Replacements in a nanobody against an ALF repeat protein

The target is an ALF repeat-containing protein from Actinomycetes: ILADPKSGKAVIREANRALDGTMDDQRAFLETGYRLAQAEDDRVAIARILADPKSGKAVIREANRALDGTMDDQRAFLETGYRLAQGEDDRVAAFRILADPNSSPALRAAASAALDGTLEELRYFIAVGQYQIH

The starting nanobody, numbered sequentially like the target: QVQLQESGGGSVQAGGSLTLSCAASGYTLSTLIFGWFRQAPGKENEGVAAIELPGGTTTYADSVKGRFTISRDNAKDTVYLRMNSLKPEDTAIYYCASVEYSPNLEVSKLYWGQGTQVTVSS

Modelled complex:
Amino acid sequence: ILADPKSGKAVIREANRALDGTMDDQRAFLETGYRLAQAEDDRVAIARILADPKSGKAVIREANRALDGTMDDQRAFLETGYRLAQGEDDRVAAFRILADPNSSPALRAAASAALDGTLEELRYFIAVGQYQIH
Amino acid sequence: QVQLQESGGGSVQAGGSLTLSCAASGYTLSTLIFGWFRQAPGKENEGVAAIELPGGTTTYADSVKGRFTISRDNAKDTVYLRMNSLKPEDTAIYYCASVEYSPNLEVSKLYWGQGTQVTVSS
């Protein structure tokens, strides 16, 4: 757990407390404490996504649904649902660029290519590529 | 898989009206956006209007604001472009387009219709 670079502050705090404690403290961490600490970290991560002004409508919708759900729902959002929701928002954004009459022919071609490709290619176009094309 | 079919084009005198339709088939919609585009003789293809299916948000090119209205039929996979106060500059082939959610969720697909001609005479 401590060797996992993805561990959040609450998980690290509770793991260190267990390591400094008795065998009963370590057993309690393994049985329940890790899950509760991870849930705390997950809710903080989701709240940060909601606070990000760049988060689009689908991301906001799915983040709120996860917060209204269980710890497992929140974990699933962070593992997969966020990326898919961001992809939904990116499709709309790229299509708006394609539909904008002020977009150059080069920008429109790039938007068309991004819309007909992988989520990773689409993410790059929205986050970076569109600003590099005249 | 997805097919888009435009209809409603034709010839009209300046100041007249037309309504275009775009019927979608062969897919399930949940998060799609539809758009109308046009290509005039000797010009680049340009966006005209778009509608987001969740929530119904619409956008328009400045050249058509106040004259054109995009809408959708809630009971059908059909979007419309109502064109009022038509001008000779509106003469073009009009295309509908949509982006759809790929079944594998890791790819995106852009779909175009075949186009319908709109001619506005002086």

All structures and outcomes here are computed predictions, and none has been tested experimentally.

Problem. Would swapping the starting design, our first incumbent, for the F34->W/A97->V/V99->Y mutant improve predicted binding?

Solution. No, it is a large setback, with no reliable bound structure. All three binder positions lie against target F95, F34 only marginally, and V99 in CDR3 also meets target R91 and L115. Enlarging them together probably crowds this patch.

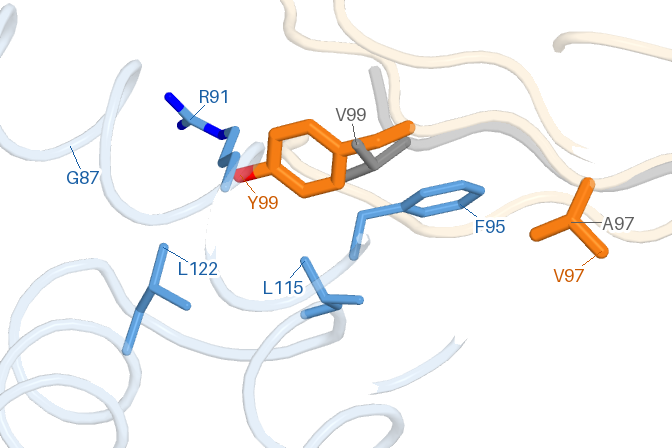
V99->Y and A97->V overlaid on the earlier pose near target R91, F95 and L115, with old side chains gray, new ones orange and target residues blue. In every panel, a dashed line is a polar contact in that particular model; only those that persist from model to model count as bonds in the text.

Problem. Does G35->R/K109->R/L110->T leave the target bound more firmly in the model?

Solution. No, much less firmly, and the binder's placement becomes uncertain. Binder L110 had rested against target F95, L98, S112 and L115, while K109 bonded to L115 through its backbone. Threonine offers less hydrophobic surface, and arginine may not fit at binder 35, beside target F95.

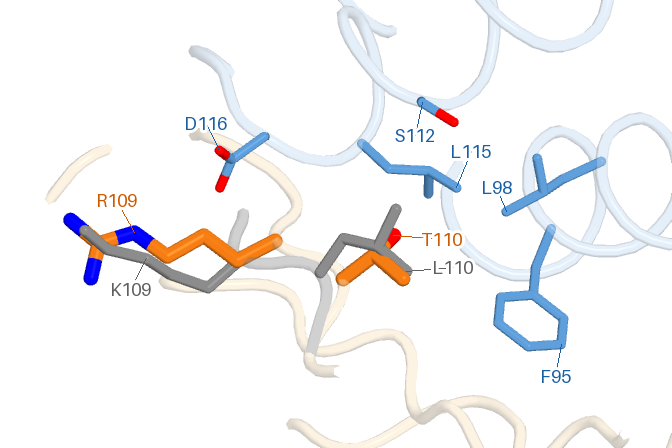
L110->T and K109->R overlaid on the earlier pose near target F95, L98, L115 and D116.

Problem. Does V107->R weaken or strengthen the predicted grip?

Solution. It strengthens it greatly, and this mutant becomes the incumbent. The CDR3 valine lay against target G117 and T118. Arginine keeps the G117 contact and hydrogen-bonds to the backbone of target D116, and its charge plausibly suits this acidic neighborhood. Binder Y101 also gains contact with target L84 and L119, though binder S108 loses a hydrogen bond.

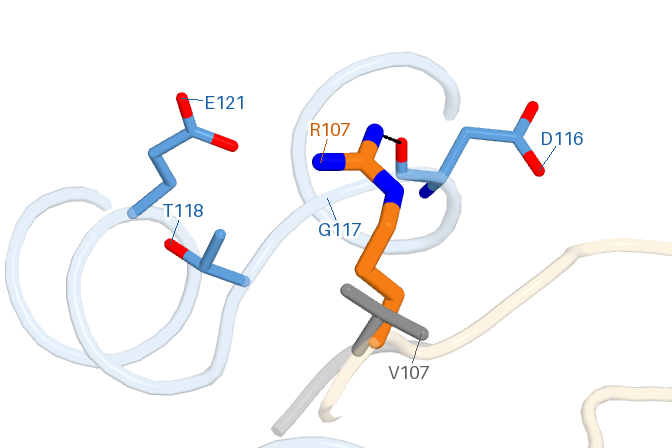
V107->R beside target D116, G117, T118 and E121.

Problem. True or false: relative to the incumbent, S108->F/L110->S is predicted to favor binding.

Solution. False; it strongly disfavors binding, and no dependable complex emerges. Binder S108 sat against target R91 and paired backbones with G117, a spot that may be too tight for phenylalanine. Serine at binder 110 meanwhile removes the leucine covering target F95, L98 and L115. Either could be responsible.

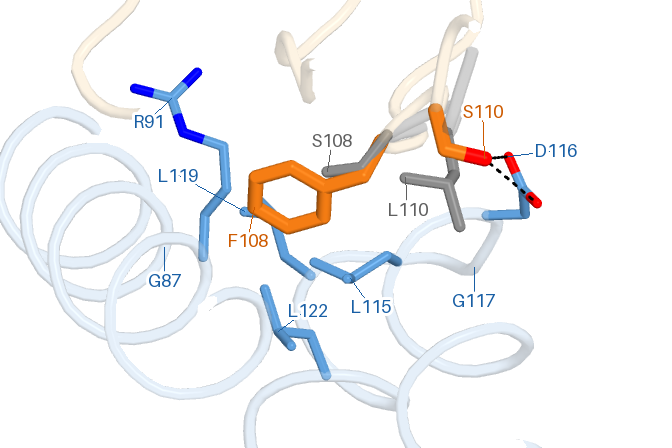
S108->F and L110->S near target R91, L115, D116 and G117.

Problem. Is L32->T/E52->R expected to increase affinity?

Solution. Yes, an increase is expected, and both replacements are kept. In CDR2, E52 formed a salt bridge with target R96; arginine instead pairs with target E88 and D89, still touching V92. T32 in CDR1 grazes target R91, where leucine had no steady contact. Binder G47 gains a backbone bond to target A99, while binder R107 loses its bond to D116. The new charge pairing is an attractive explanation, but neither replacement is tried alone.

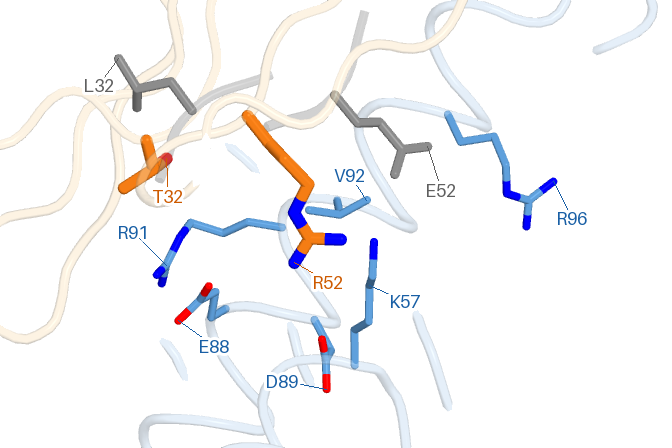
E52->R and L32->T among target E88, D89, R91, V92 and R96.

Problem. Would trading the incumbent for G55->D/Y101->F improve modelled binding?

Solution. No, it is a lateral change. Binder 55 makes no lasting contact as either residue. In CDR3, F101 keeps the tyrosine's contacts with target R91 and L119 and adds L84, suggesting that the hydroxyl is dispensable.

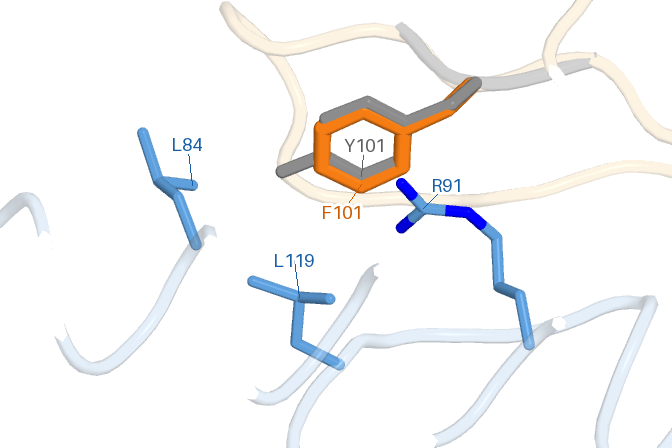
Y101->F beside target L84, R91 and L119.

Problem. Is the target predicted to be held more firmly after T32->R?

Solution. No, far less firmly, and the model cannot settle on a complex. Binder T32 just reaches target R91, so a long, positive side chain here may crowd or repel that arginine.

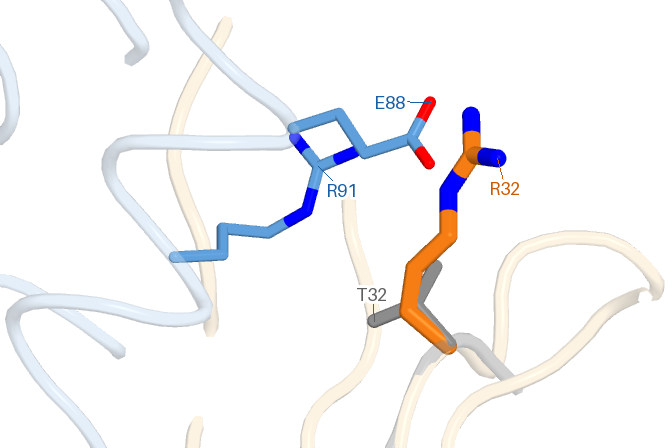
T32->R overlaid on the earlier pose near target E88 and R91.

Problem. Does L53->R/L110->H loosen or tighten the computed grip?

Solution. It loosens it considerably. Binder 53 only brushes target E88, before and after. H110 hydrogen-bonds to target D116 but gives up leucine's contact with L98, and binder R52 now lies near the like-charged target R61. Polar bonds may be a poor exchange for hydrophobic packing at 110, although R53 could share the blame.

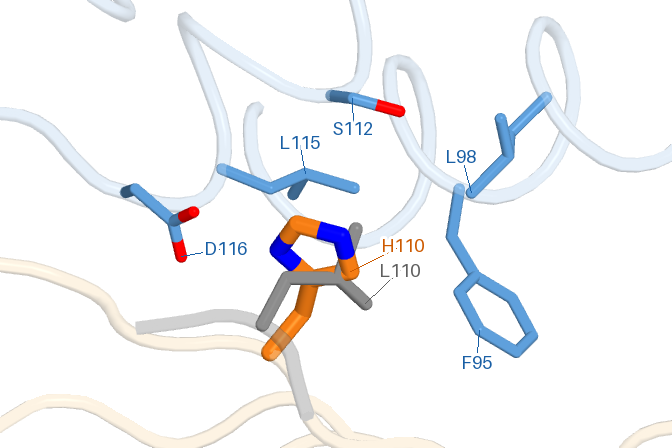
L110->H among target F95, L98, S112, L115 and D116.

Problem. True or false: I33->V/R107->M/S108->P should favor binding in the model.

Solution. False; it heavily disfavors binding and leaves no credible pose. Valine shortens a CDR1 side chain that touched target R91, V92 and F95, and methionine removes the charge at binder 107. Proline lacks both the hydroxyl and the backbone NH of S108, which bonded to target L115 and G117. These effects cannot be separated.

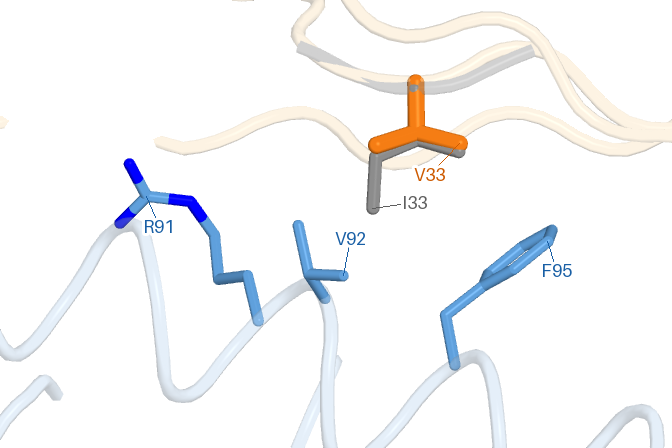
I33->V overlaid on the earlier pose near target R91, V92 and F95.

Problem. Is P54->S/Y101->F expected to raise affinity?

Solution. No; essentially no change is expected, so the incumbent stays. Where the CDR2 proline skimmed target E88, serine hydrogen-bonds to target R61, and F101 retains the contacts with target R91 and L119. An added hydrogen bond need not bring a gain.

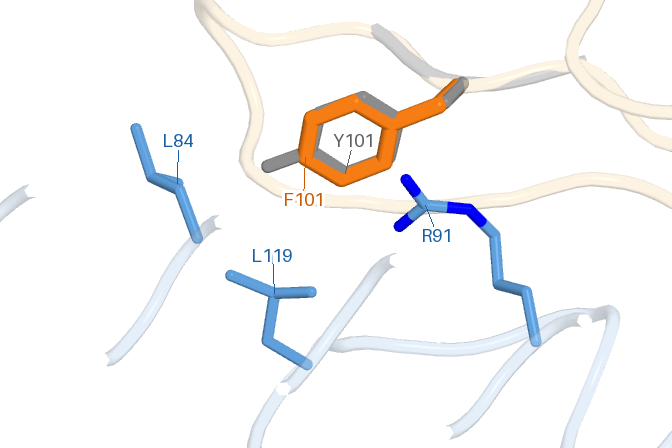
Y101->F near target L84, R91 and L119.

Problem. Would the K109->W mutant be a predicted improvement on the incumbent?

Solution. No, it is a sideways move. Tryptophan gives up the lysine's salt bridge with target D116 but preserves the backbone bond to target L115. This CDR3 position seems to work mainly through its main chain.

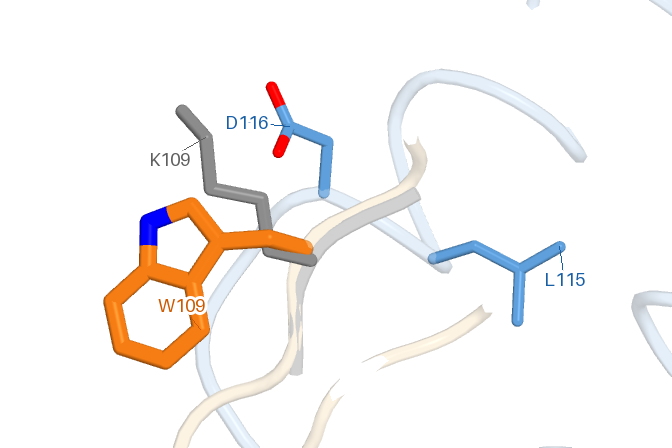
K109->W beside target L115 and D116.

Problem. Does A97->L/S108->A secure the target more firmly in the prediction?

Solution. No, much less firmly, with no trustworthy binding mode. Binder A97 lies at the edge of target F95, where leucine may be too bulky. Alanine at binder 108 removes the hydroxyl that can bond to the backbone of target L115. Both are plausible causes.

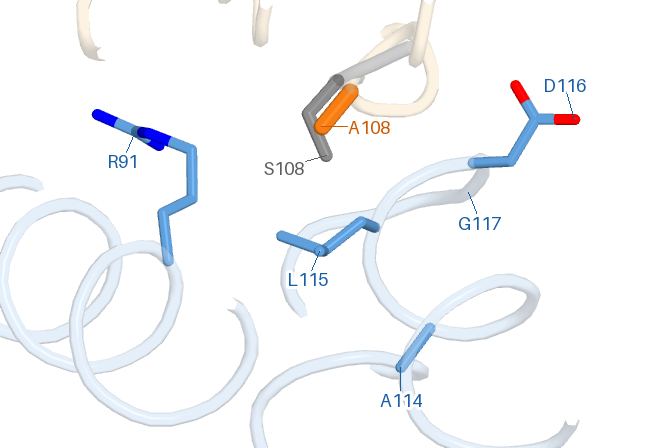
S108->A overlaid on the earlier pose near target R91, L115, D116 and G117.

Problem. Does F34->Y/P54->S/Y101->F weaken or strengthen the modelled hold?

Solution. It strengthens it, and all three are carried forward. P54->S/Y101->F was neutral on the same incumbent, so F34->Y makes the difference in this combination. Yet Y34 only grazes target F95, where phenylalanine made no steady contact, which hardly explains the gain. It may subtly reposition the loops: binder T32 now hydrogen-bonds to target R91, and binder T57 to target K57. S54 again bonds to target R61, and F101 stays against R91 and L119.

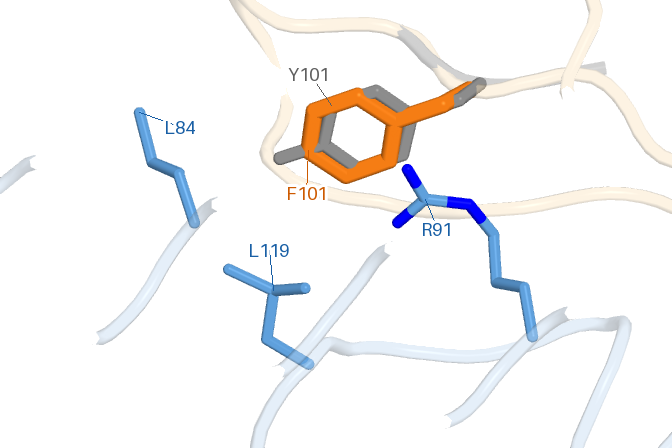
Y101->F with target L84, R91 and L119.

Problem. True or false: compared with the incumbent, R52->E/S54->P is predicted to help binding.

Solution. False; it hurts binding badly. Binder E52 regains target R96 and avoids the like-charge approach to R61, but forfeits the salt bridges with E88 and D89. Proline loses serine's bond to R61, and binder T32 and G47 lose their hydrogen bonds too. Since serine at 54 was neutral in an earlier pair, the charge reversal is the likelier cause, though it is not isolated.

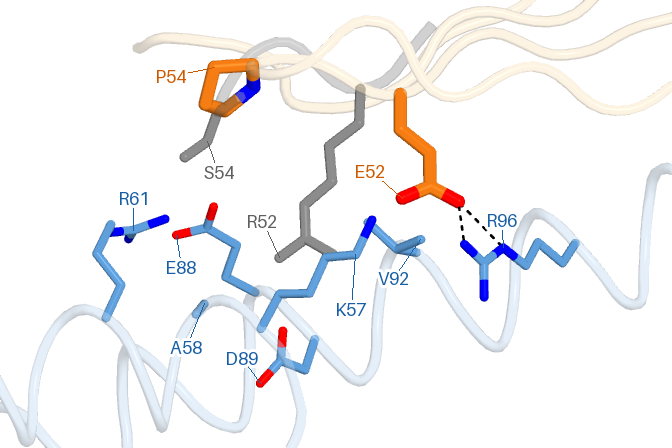
R52->E and S54->P among target R61, E88, D89, V92 and R96.

Problem. Is T59->S expected to increase affinity?

Solution. No; about the same affinity is expected. The CDR2 threonine only skims target R96, and serine makes no persistent contact, so the methyl group apparently contributes little.

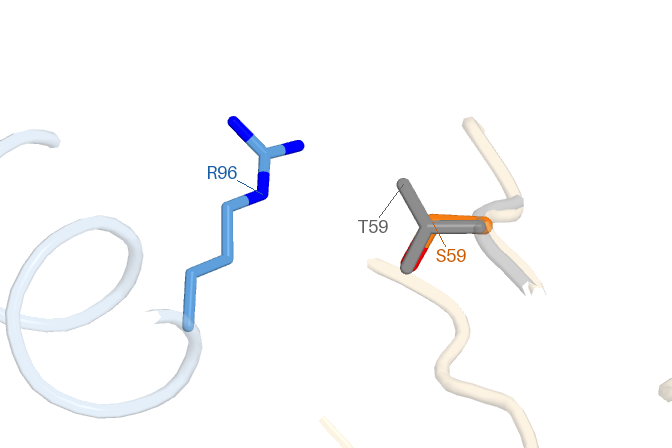
T59->S near target R96.

Problem. Would moving to G35->N/S54->N/S108->N improve computed binding?

Solution. No, it is a severe setback, and the docking becomes unreliable. Binder G35 borders target F95, S54 bonds to target R61, and S108 nestles against target R91 and the L115 and G117 backbones. Asparagine can form hydrogen bonds but needs more room, which any of these sites may lack.

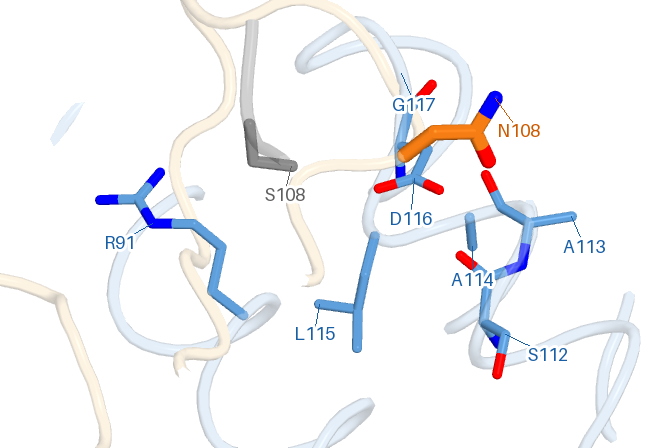
S108->N overlaid on the earlier pose near target R91, L115, D116 and G117.

Problem. Does the model have T59->L/R107->D binding the target more firmly?

Solution. No, far less firmly, with no convincing arrangement. Binder R107 bonded to the backbone of target D116 and lay along G117 and T118. Aspartate cannot donate that bond and brings negative charge toward target D116, E120 and E121. This is the more obvious suspect, but leucine at binder 59, near target R96, may also contribute.

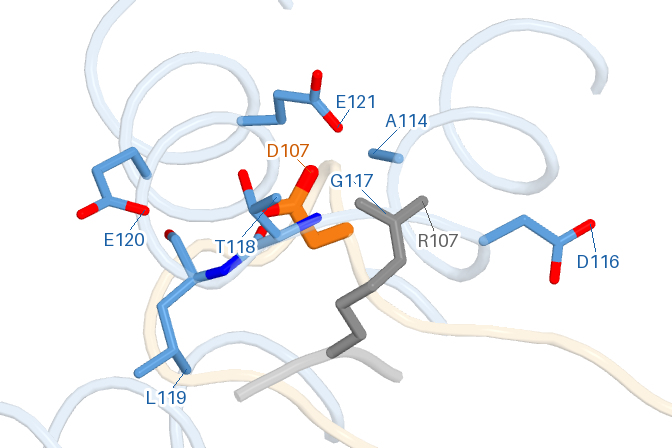
R107->D overlaid on the earlier pose near target D116, G117, T118, E120 and E121.

Problem. Does T57->S weaken or strengthen the predicted grip?

Solution. Neither; the grip is essentially unchanged, and the incumbent stays. Binder T57 in CDR2 hydrogen-bonds to target K57, whereas serine only brushes it, so this bond seems to matter little.

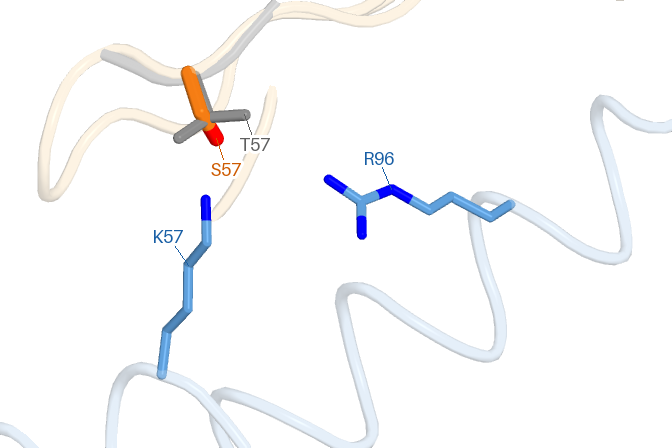
T57->S near target K57 and R96.

The best design carries L32->T/F34->Y/E52->R/P54->S/Y101->F/V107->R and is predicted, with a confidently modelled interface, to bind far better than the start: QVQLQESGGGSVQAGGSLTLSCAASGYTLSTTIYGWFRQAPGKENEGVAAIRLSGGTTTYADSVKGRFTISRDNAKDTVYLRMNSLKPEDTAIYYCASVEFSPNLERSKLYWGQGTQVTVSS

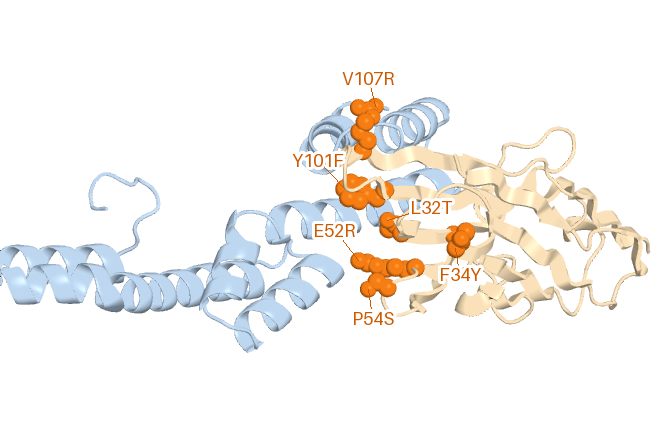
The final complex, with the target pale blue, the binder pale orange and the side chains that differ from the start as orange spheres.

The predictions favor a binder that covers the target's hydrophobic F95, L98 and L115, here with I33, F37, V99 and L110, and keeps small residues at 35 and 97. They favor CDR3 running along target L115 to L119, held by backbone bonds from E106, S108, K109 and L110, with E106 also pairing with target R83. Arginine is preferred at binder 107, beside the acidic loop, and probably at 52, facing target E88 and D89. Binder 101 takes either aromatic residue tried, and tyrosine helps at 34 alongside S54 and F101. Positions 55, 57, 59 and 109 each tolerate at least one replacement.

The predictions argue against arginine at binder 32, next to target R91. They also discourage added bulk at 35, 97 and 99, polar residues at 110, replacing S108, and acidic residues at 52 or 107, although these warnings all come from mutants with several replacements.